# Side-chain recognition between a nanobody and a cysteine desulfurase

Target, a cysteine desulfurase from *Schleiferilactobacillus* (possibly one domain of it): MAIKPVAKVTGDSVSYKLSAGIKRYALMDVGFQETRAGNFQYDRSLSTEGPYSPSFRLKITIAKDFSGLQMTTTDVSGLRAVNIFQKKETQGAVEQYHFLIDNLIERDILEPVK

Starting nanobody: QLQLVESGGGLVQPGGSLRLSCEASGFTDSSYMNYWYRQAPGKQRELVAFIFRRGKTGYADSVKGRFTISRDNAKNTVYLQMNSLRPEDTAIYYCVTVDITEGSLRRYWGKGTPVTVSS

Predicted starting complex, target first:
């Protein structure tokens, strides 16, 4: 739950930090929403079947001062953390997760650690 | 509609080389991320290599040092140069383009090109 300088979703072997080049406009462009507290929140489906299919979700919160982030992958409700890396039937979710993360890296929002 | 057509697969002896091509058609100026994936019989498909819009590349550990991804933007073509091929590289190879136009993320997969490494 806590925002930290380095974050990892359960089961991933790679951790991430905020890019030194991070910009507010890039967050808005990729679909982060500003919260009432001024933080930035990202919530995307891990479905390969389109926006109307129930699926796991990737949720990322970035602190308003860019001091850190929190990352989690959840069930369809968005409330329960799940490990998408453990089962063969979630391989599609893992692929979508990586495409989303790669987009965030390409836009100078995240950087891998390790 | 964006379409991806892979070519260059085939049968090759261990230690040999192949160059895969992935030609994209149906779009003109999108910035995008390009990937090669492969799937061997009975296995989950796995990432092989990527090249991002600004030229950053990466490789699976199993192919690092042997495979090289590149892109020719004038031809809308992504290449995978595969050297020092091993039987373990036998798979169907898929080209993937992820297009991030106007804040939307769209994925395009080719139909695949088979590669067999066998003596």
């Amino acid at each position: 739950m806590a925002i930290k300088p380095v974050a990892k979703v359960t089961g991933d072997s790679v951790s991430y930090k905020l890019s030194a080049g991070i910009k507010r406009y890039a967050l808005m462009d990729v679909g982060f929403q500003e919260t009432r507290a001024g933080n930035f929140q990202y919530d995307r489906s891990l479905s390969t079947e389109g926006p109307y299919s129930p699926s796991f979700r990737l949720k990322i919160t970035i602190a308003k001062d860019f001091s850190g982030l929190q990352m989690t992958t959840t069930d369809v409700s968005g409330l329960r953390a799940v490990n998408i890396f453990q089962k063969k039937e979630t391989q599609g979710a893992v692929e979508q997760y990586h495409f989303l993360i790669d987009n965030l890296i390409e836009r100078d929002i995240l950087e891998p650690v390790k | 509609q964006l379409q991806l057509v892979e070519s260059g697969g085939g049968l090759v002896q261990p230690g040999g080389s192949l160059r895969l091509s992935c030609e994209a058609s149906g779009f003109t100026d999108s910035s995008y991320m390009n990937y090669w994936y492969r799937q061997a019989p009975g296995k989950q498909r796995e990432l092989v290599a990527f090249i991002f819009r600004r030229g950053k590349t990466g490789y699976a550990d199993s192919v690092k040092g042997r495979f090289t991804i590149s892109r020719d933007n004038a031809k809308n073509t992504v290449y995978l140069q595969m050297n020092s091929l091993r039987p373990e590289d036998t798979a169907i190879y898929y080209c993937v383009t992820v297009d991030i136009t106007e804040g939307s993320l769209r994925r395009y997969w080719g139909k695949g090109t088979p590669v067999t490494v066998s003596s």

The site centred on a target helix bearing hydrophobic Phe99 and Leu100, polar Asn103, and acidic Glu95, Asp102 and Glu106. The target's Asp108 lay in a loop just beyond it, and its Arg44 on a strand. The nanobody met this surface with its complementarity-determining regions (CDRs) and part of its framework. Residues are numbered sequentially along each chain, not by an antibody scheme.

All structures and binding outcomes here were computed, not measured. Each variant was made from the incumbent, the best design at that point, and compared with it.

## 1. p.Tyr35Asp

The CDR1 substitution p.Tyr35Asp greatly weakened predicted affinity. Tyr35 had rested against the target's Phe99 and Asp102 and hydrogen-bonded to the latter, whereas the variant could not be placed reliably. Aspartate probably sacrificed the ring's packing while bringing a negative charge toward an acidic surface.

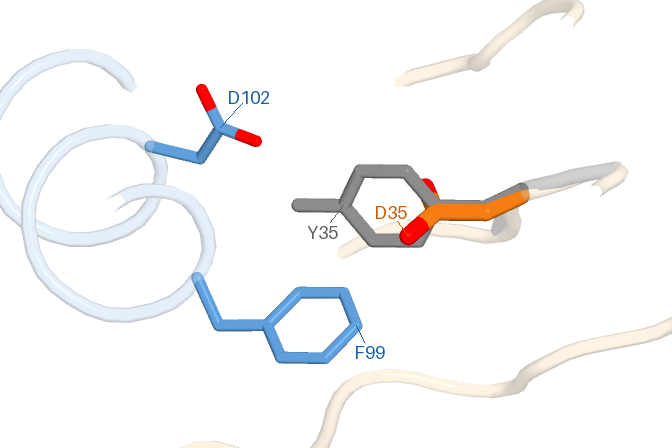
The p.Tyr35Asp variant laid onto the earlier design's pose, with the old side chain gray, the new one orange, and target Phe99 and Asp102 blue. Here and below, any dashes link polar atoms that lie close in one sampled model; some don't hold up in repeat predictions, and the text doesn't count them.

## 2. p.Arg54Ser

Next to the incumbent, the p.Arg54Ser variant was predicted to bind about equally well, and it was not kept. In CDR2, Arg54 had formed a salt bridge with target Asp108 and a hydrogen bond to the backbone of target Glu106. Serine lost the bridge but bonded to Glu106 through its own backbone, suggesting that the charge pair was dispensable.

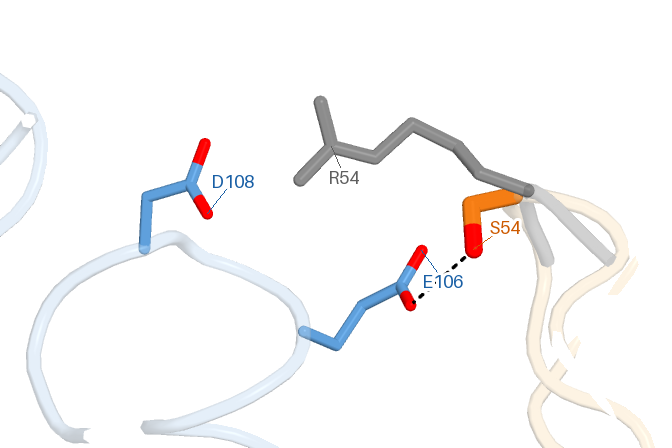
Close-up of p.Arg54Ser with target Glu106 and Asp108.

## 3. p.Tyr35Ala

Under p.Tyr35Ala, the modelled interface became far weaker. No dependable binding arrangement emerged once the ring and hydroxyl that had engaged target Phe99 and Asp102 were gone. Because alanine is uncharged, loss of the tyrosine itself seemed sufficient to explain both results at this position.

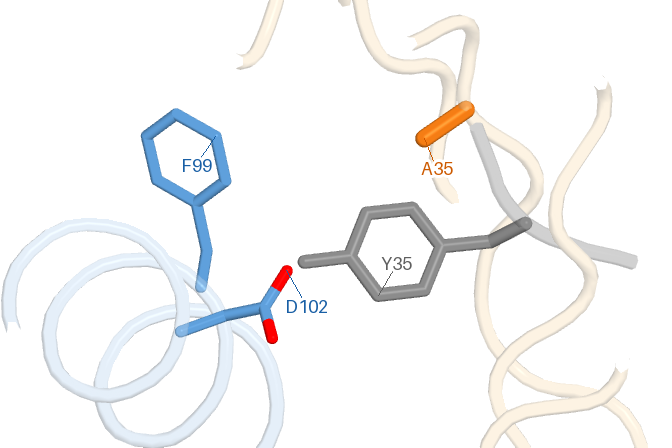
Close-up of p.Tyr35Ala with target Phe99 and Asp102.

## 4. p.Arg54His

Modelled with the target, the p.Arg54His variant appeared to be a weaker binder. Its placement was too uncertain to show what replaced arginine's bonds to target Glu106 and Asp108. Since serine had been tolerated, an awkward fit of the imidazole ring was a likelier cause than the loss of charge.

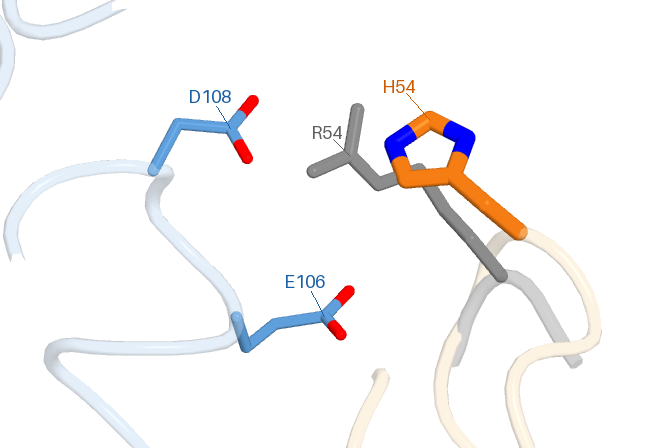
Close-up of p.Arg54His with target Glu106 and Asp108.

## 5. p.Met33Lys

In the calculations, p.Met33Lys was predicted to weaken binding severely. Met33 of CDR1 had lain against target Asp102 and Asn103, and the lysine variant found no convincing orientation. Despite the nearby acids, the cost of stripping water from a charged amine may have outweighed any attraction.

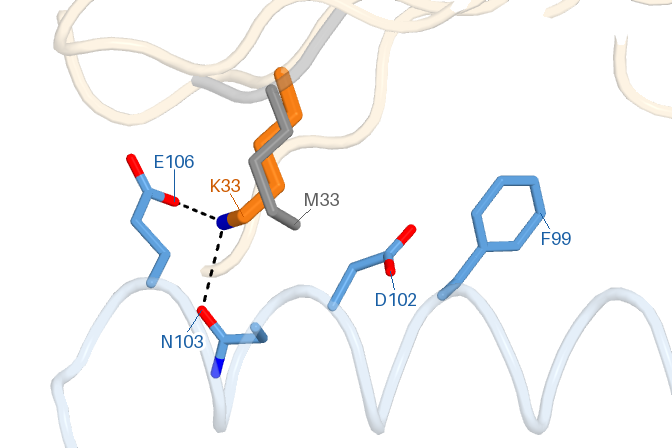
Close-up of p.Met33Lys with target Phe99, Asp102, Asn103 and Glu106.

## 6. p.Val98Met

The CDR3 substitution p.Val98Met lowered predicted affinity. Valine had sat against target Phe99, but the methionine variant's contacts could not be assigned with confidence. A longer, more flexible chain plausibly fitted less well beside the aromatic ring.

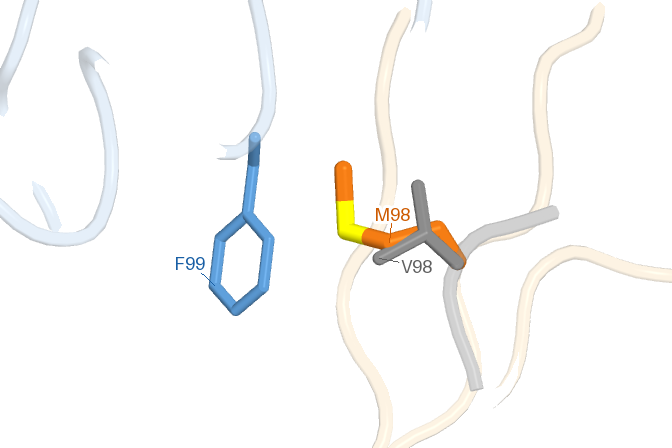
Close-up of p.Val98Met with target Phe99.

## 7. p.Phe52Asn

Compared with the incumbent, the p.Phe52Asn variant was predicted to bind far worse. Phe52 of CDR2 had leaned on target Asp102, and with asparagine the complex was poorly defined. A small polar amide probably could not replace the ring's nonpolar surface.

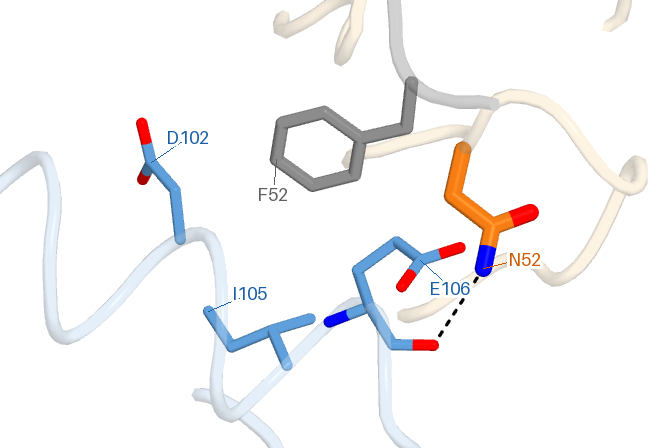
Close-up of p.Phe52Asn with target Asp102, Ile105 and Glu106.

## 8. p.Phe52Lys

With p.Phe52Lys, the computed interface became weaker. Lysine could in principle have exchanged the ring's packing against target Asp102 for a salt bridge, but no trustworthy structure supported this. The penalty was smaller than with asparagine, perhaps because lysine's methylene groups retained some nonpolar character.

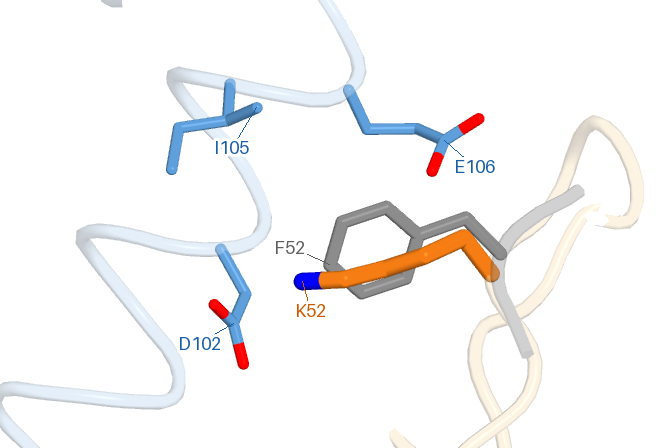
Close-up of p.Phe52Lys with target Asp102, Ile105 and Glu106.

## 9. p.Lys56Met

In the modelled complex, the p.Lys56Met variant seemed no different as a binder and was set aside. Lys56 of CDR2 had only grazed target Ile105, and methionine made no lasting contact, as befitted a peripheral position. Binder Phe52 gained packing against target Glu106, while binder Gln44, Arg54 and Trp109 lost their respective interactions with target Lys88, Asp108 and Phe99.

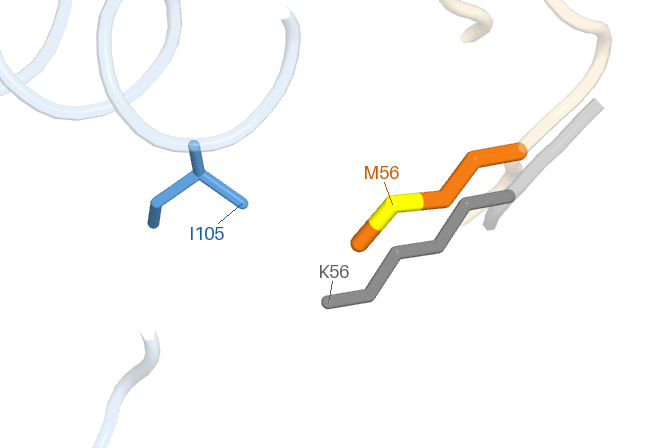
Close-up of p.Lys56Met with target Ile105.

## 10. p.Val96Tyr

The calculations predicted that p.Val96Tyr would weaken binding greatly. Val96 of CDR3 had adjoined target Phe99, and the variant had no credible docked position. The much larger tyrosine probably crowded the space that received the target's ring. The starting design remained the incumbent.

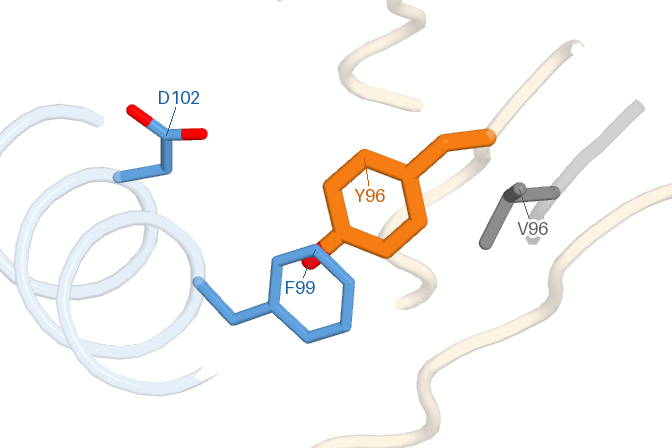
Close-up of p.Val96Tyr with target Phe99 and Asp102.

## 11. p.Gly103Thr

The CDR3 substitution p.Gly103Thr improved predicted affinity, and this variant became the incumbent. Glycine had brushed target Asp29, and threonine itself held no persistent contact. Elsewhere, binder Phe52 and Ile100 gained packing against target Glu106 and Leu100, respectively, and the backbone of binder Thr101 bonded to target Arg44. Binder Trp109 parted from target Phe99. Threonine allows fewer backbone conformations than glycine, so it may have helped indirectly by shaping the loop.

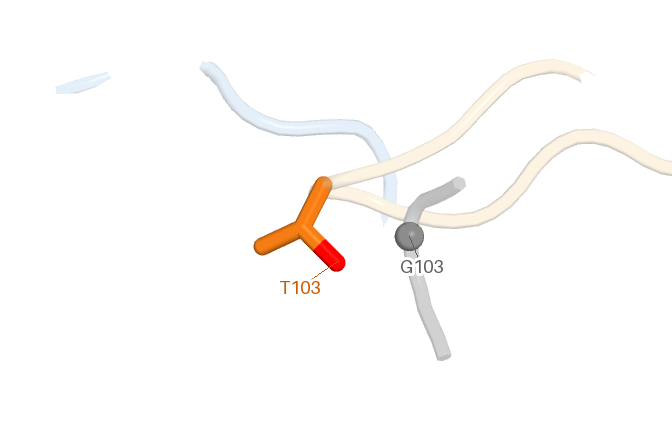
Close-up of p.Gly103Thr, with the old binder laid onto the new pose and no target residue near enough to draw.

## 12. p.Phe52Leu

Against the new incumbent, the p.Phe52Leu variant was predicted to bind better, and it was carried forward. Phenylalanine had contacted target Asp102 and Glu106, whereas leucine kept only Glu106. Binder Trp109 gained packing against target Glu95, and binder Arg54 lost a salt bridge that it had made to target Glu106 in the incumbent. Together with the asparagine and lysine results, this suggested that position 52 needed hydrophobic bulk but not an aromatic ring.

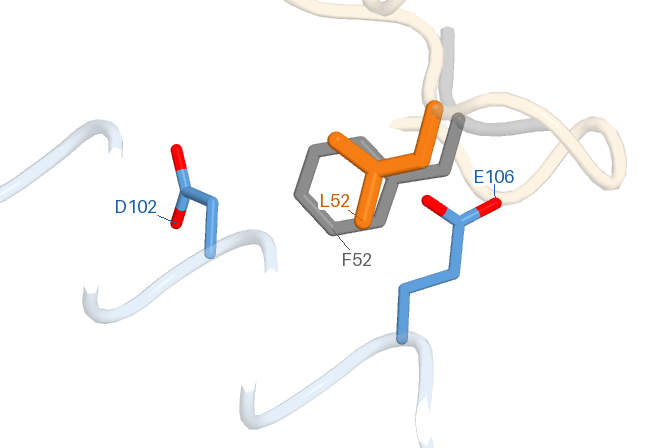
Close-up of p.Phe52Leu with target Asp102 and Glu106.

## 13. p.Arg107Ala

Under p.Arg107Ala, the predicted interface grew stronger, and the variant took over as incumbent. The binder's Arg107, in CDR3, had rested on target Thr48. Alanine instead met target Phe99, as did binder Leu105. Removing the long, charged side chain apparently let the loop settle more closely around the target's ring.

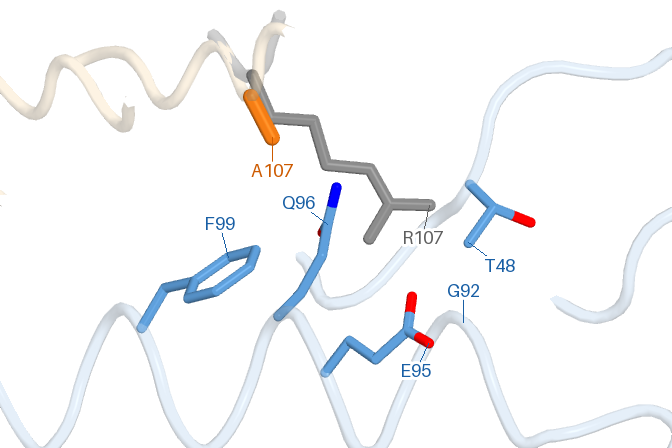
Close-up of p.Arg107Ala with target Thr48, Gly92, Glu95, Gln96 and Phe99.

## 14. p.Thr103Glu

Modelled in the complex, the p.Thr103Glu variant appeared to bind more weakly. Both side chains merely skimmed target Arg44, so glutamate earned no salt bridge there. The backbones of binder Ser104 and Leu105 gained bonds to target Gln96, and binder Arg54 paired with target Glu106. However, binder Leu52 and Ile100 lost their respective packing against target Glu106 and Leu100, and binder Arg53 lost its hydrogen bond to target Asn103. The new polar contacts seemingly did not repay these losses.

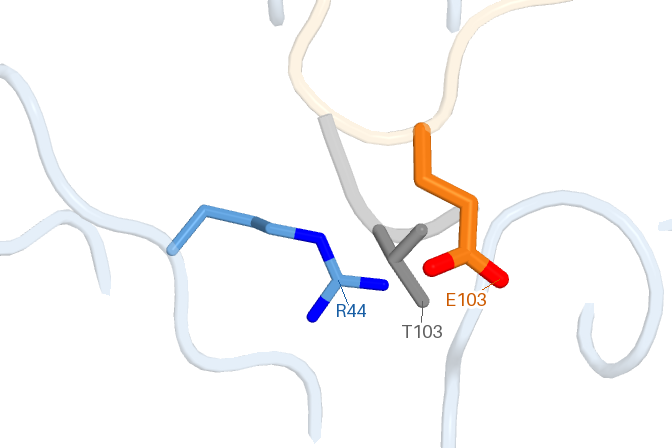
Close-up of p.Thr103Glu with target Arg44.

## 15. p.Val98Ile

The computed effect of p.Val98Ile was weaker binding. Isoleucine preserved valine's contact with target Phe99, but binder Tyr35 no longer packed against target Asp102. As with methionine, the position seemed to have little room for extra bulk, with even one added carbon disturbing a neighbour.

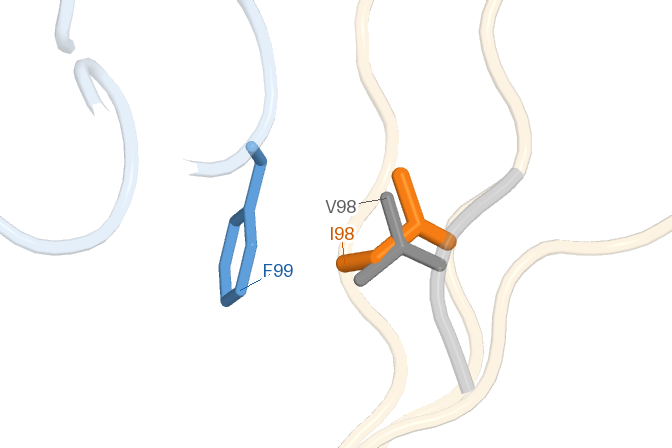
Close-up of p.Val98Ile with target Phe99.

## 16. p.Arg106Ile

The CDR3 substitution p.Arg106Ile left predicted affinity essentially unchanged and was not retained. Neither side chain engaged the target consistently, which probably explained the tolerance. A new hydrogen bond from the binder's framework Gln44 to the backbone of target Lys88 brought no evident benefit.

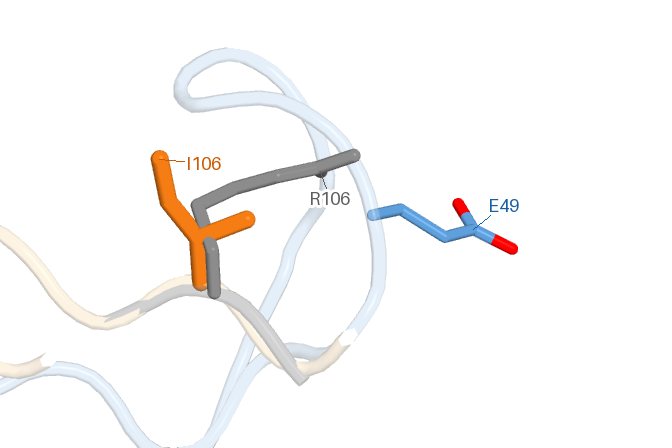
Close-up of p.Arg106Ile with target Glu49.

## 17. p.Ile100Leu

Relative to the incumbent, the p.Ile100Leu variant was predicted to bind worse. Ile100 of CDR3 had spanned the target's Phe99, Leu100 and Asn103, but its replacement reached only Asn103. The backbone bonds from binder Thr101 and Glu102 to target Arg44 also disappeared, along with Glu102's packing against target Val30. The two side chains are isomers, so the position of the branch probably mattered both for packing and for seating the adjoining loop.

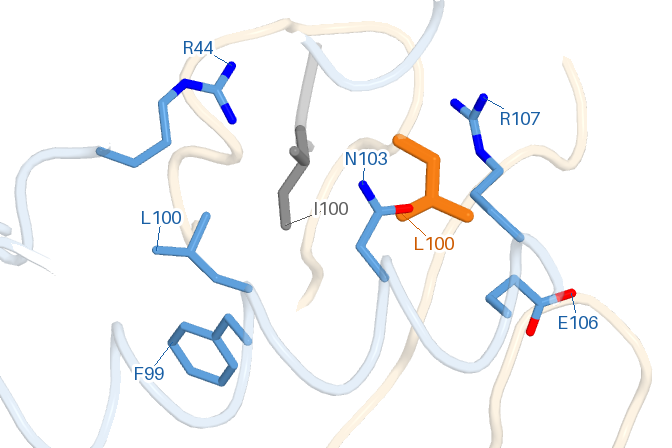
Close-up of p.Ile100Leu with target residues including Arg44, Phe99, Leu100 and Asn103.

## 18. p.Ser104Glu

With p.Ser104Glu, the modelled interface became neither appreciably stronger nor weaker, and the incumbent stood. At this CDR3 position, serine and glutamate each hydrogen-bonded to target Arg44 through the binder's backbone. Such a bond needs no particular side chain, which likely accounted for the neutral result.

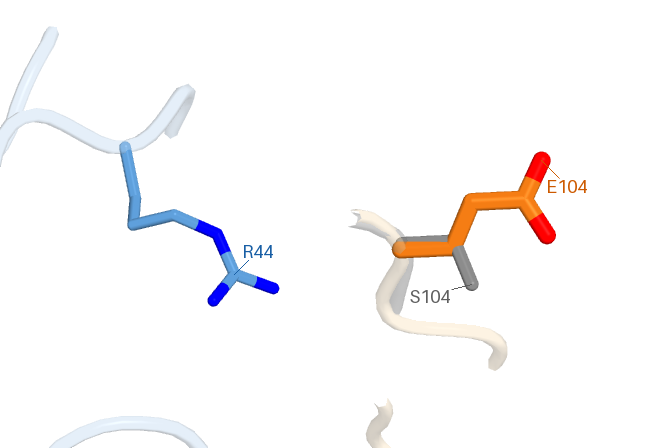
Close-up of p.Ser104Glu with target Arg44.

## 19. p.Met33Asp

In the calculations, p.Met33Asp was predicted to weaken binding sharply. Methionine's packing against target Asp102 and Asn103 gave way to a carboxylate close to the like-charged target Glu106. Binder Arg53 lost its hydrogen bond to target Asn103, and binder Ile100 withdrew from target Leu100 and Asn103. Repulsion probably contributed, but lysine had also fared badly, pointing to the loss of uncharged packing as the shared cause.

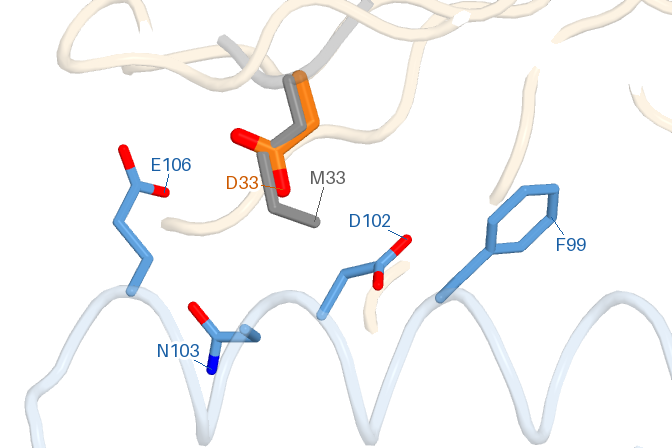
Close-up of p.Met33Asp with target Phe99, Asp102, Asn103 and Glu106.

## The best design and the target's preferences

The best design carried p.Phe52Leu + p.Gly103Thr + p.Arg107Ala. It was predicted to bind far better than the starting nanobody, and its interface was modelled with confidence.

Final sequence: QLQLVESGGGLVQPGGSLRLSCEASGFTDSSYMNYWYRQAPGKQRELVAFILRRGKTGYADSVKGRFTISRDNAKNTVYLQMNSLRPEDTAIYYCVTVDITETSLRAYWGKGTPVTVSS

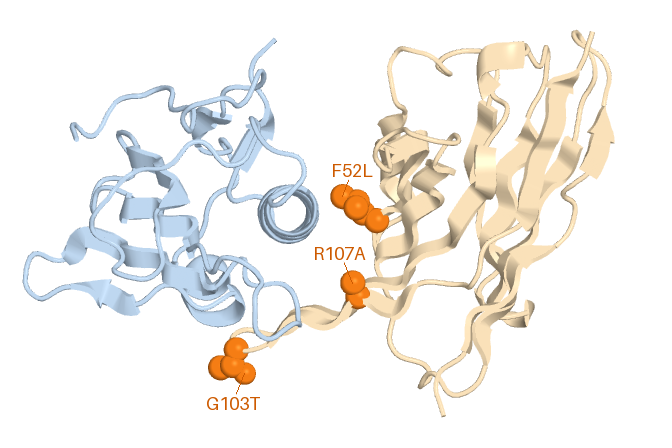
The whole final complex, with the target pale blue, the binder pale orange, and side chains that differ from the start as orange spheres.

The predictions favored a close-fitting, largely nonpolar surround for target Phe99, supplied by binder Tyr35, Tyr37, Val98, Ile100, Leu105 and Ala107. Shape counted here: valine was preferred to larger residues at binder positions 96 and 98, isoleucine to leucine at 100, and alanine to arginine at 107.

Along the target's acidic stretch from Asp102 to Glu106, they favored binder methionine at 33, leucine at 52, and tyrosine at 35, where it offered both a ring and a hydrogen bond. Binder Arg45 and Arg53 made salt bridges to target Glu95 and Glu106, respectively, although their importance went untested. Toward target Arg44, the favored design presented the CDR3 backbone, with threonine preferred to glycine or glutamate at 103. Binder positions 56, 104 and 106 each tolerated the one substitution tried.

The changes to avoid in the binder, on these predictions, were removal of Tyr35, either charge at 33, polar or charged residues at 52, histidine at 54, and extra bulk at 96 or 98. Acidic as the site was, it favored well-fitted nonpolar side chains over added positive charge.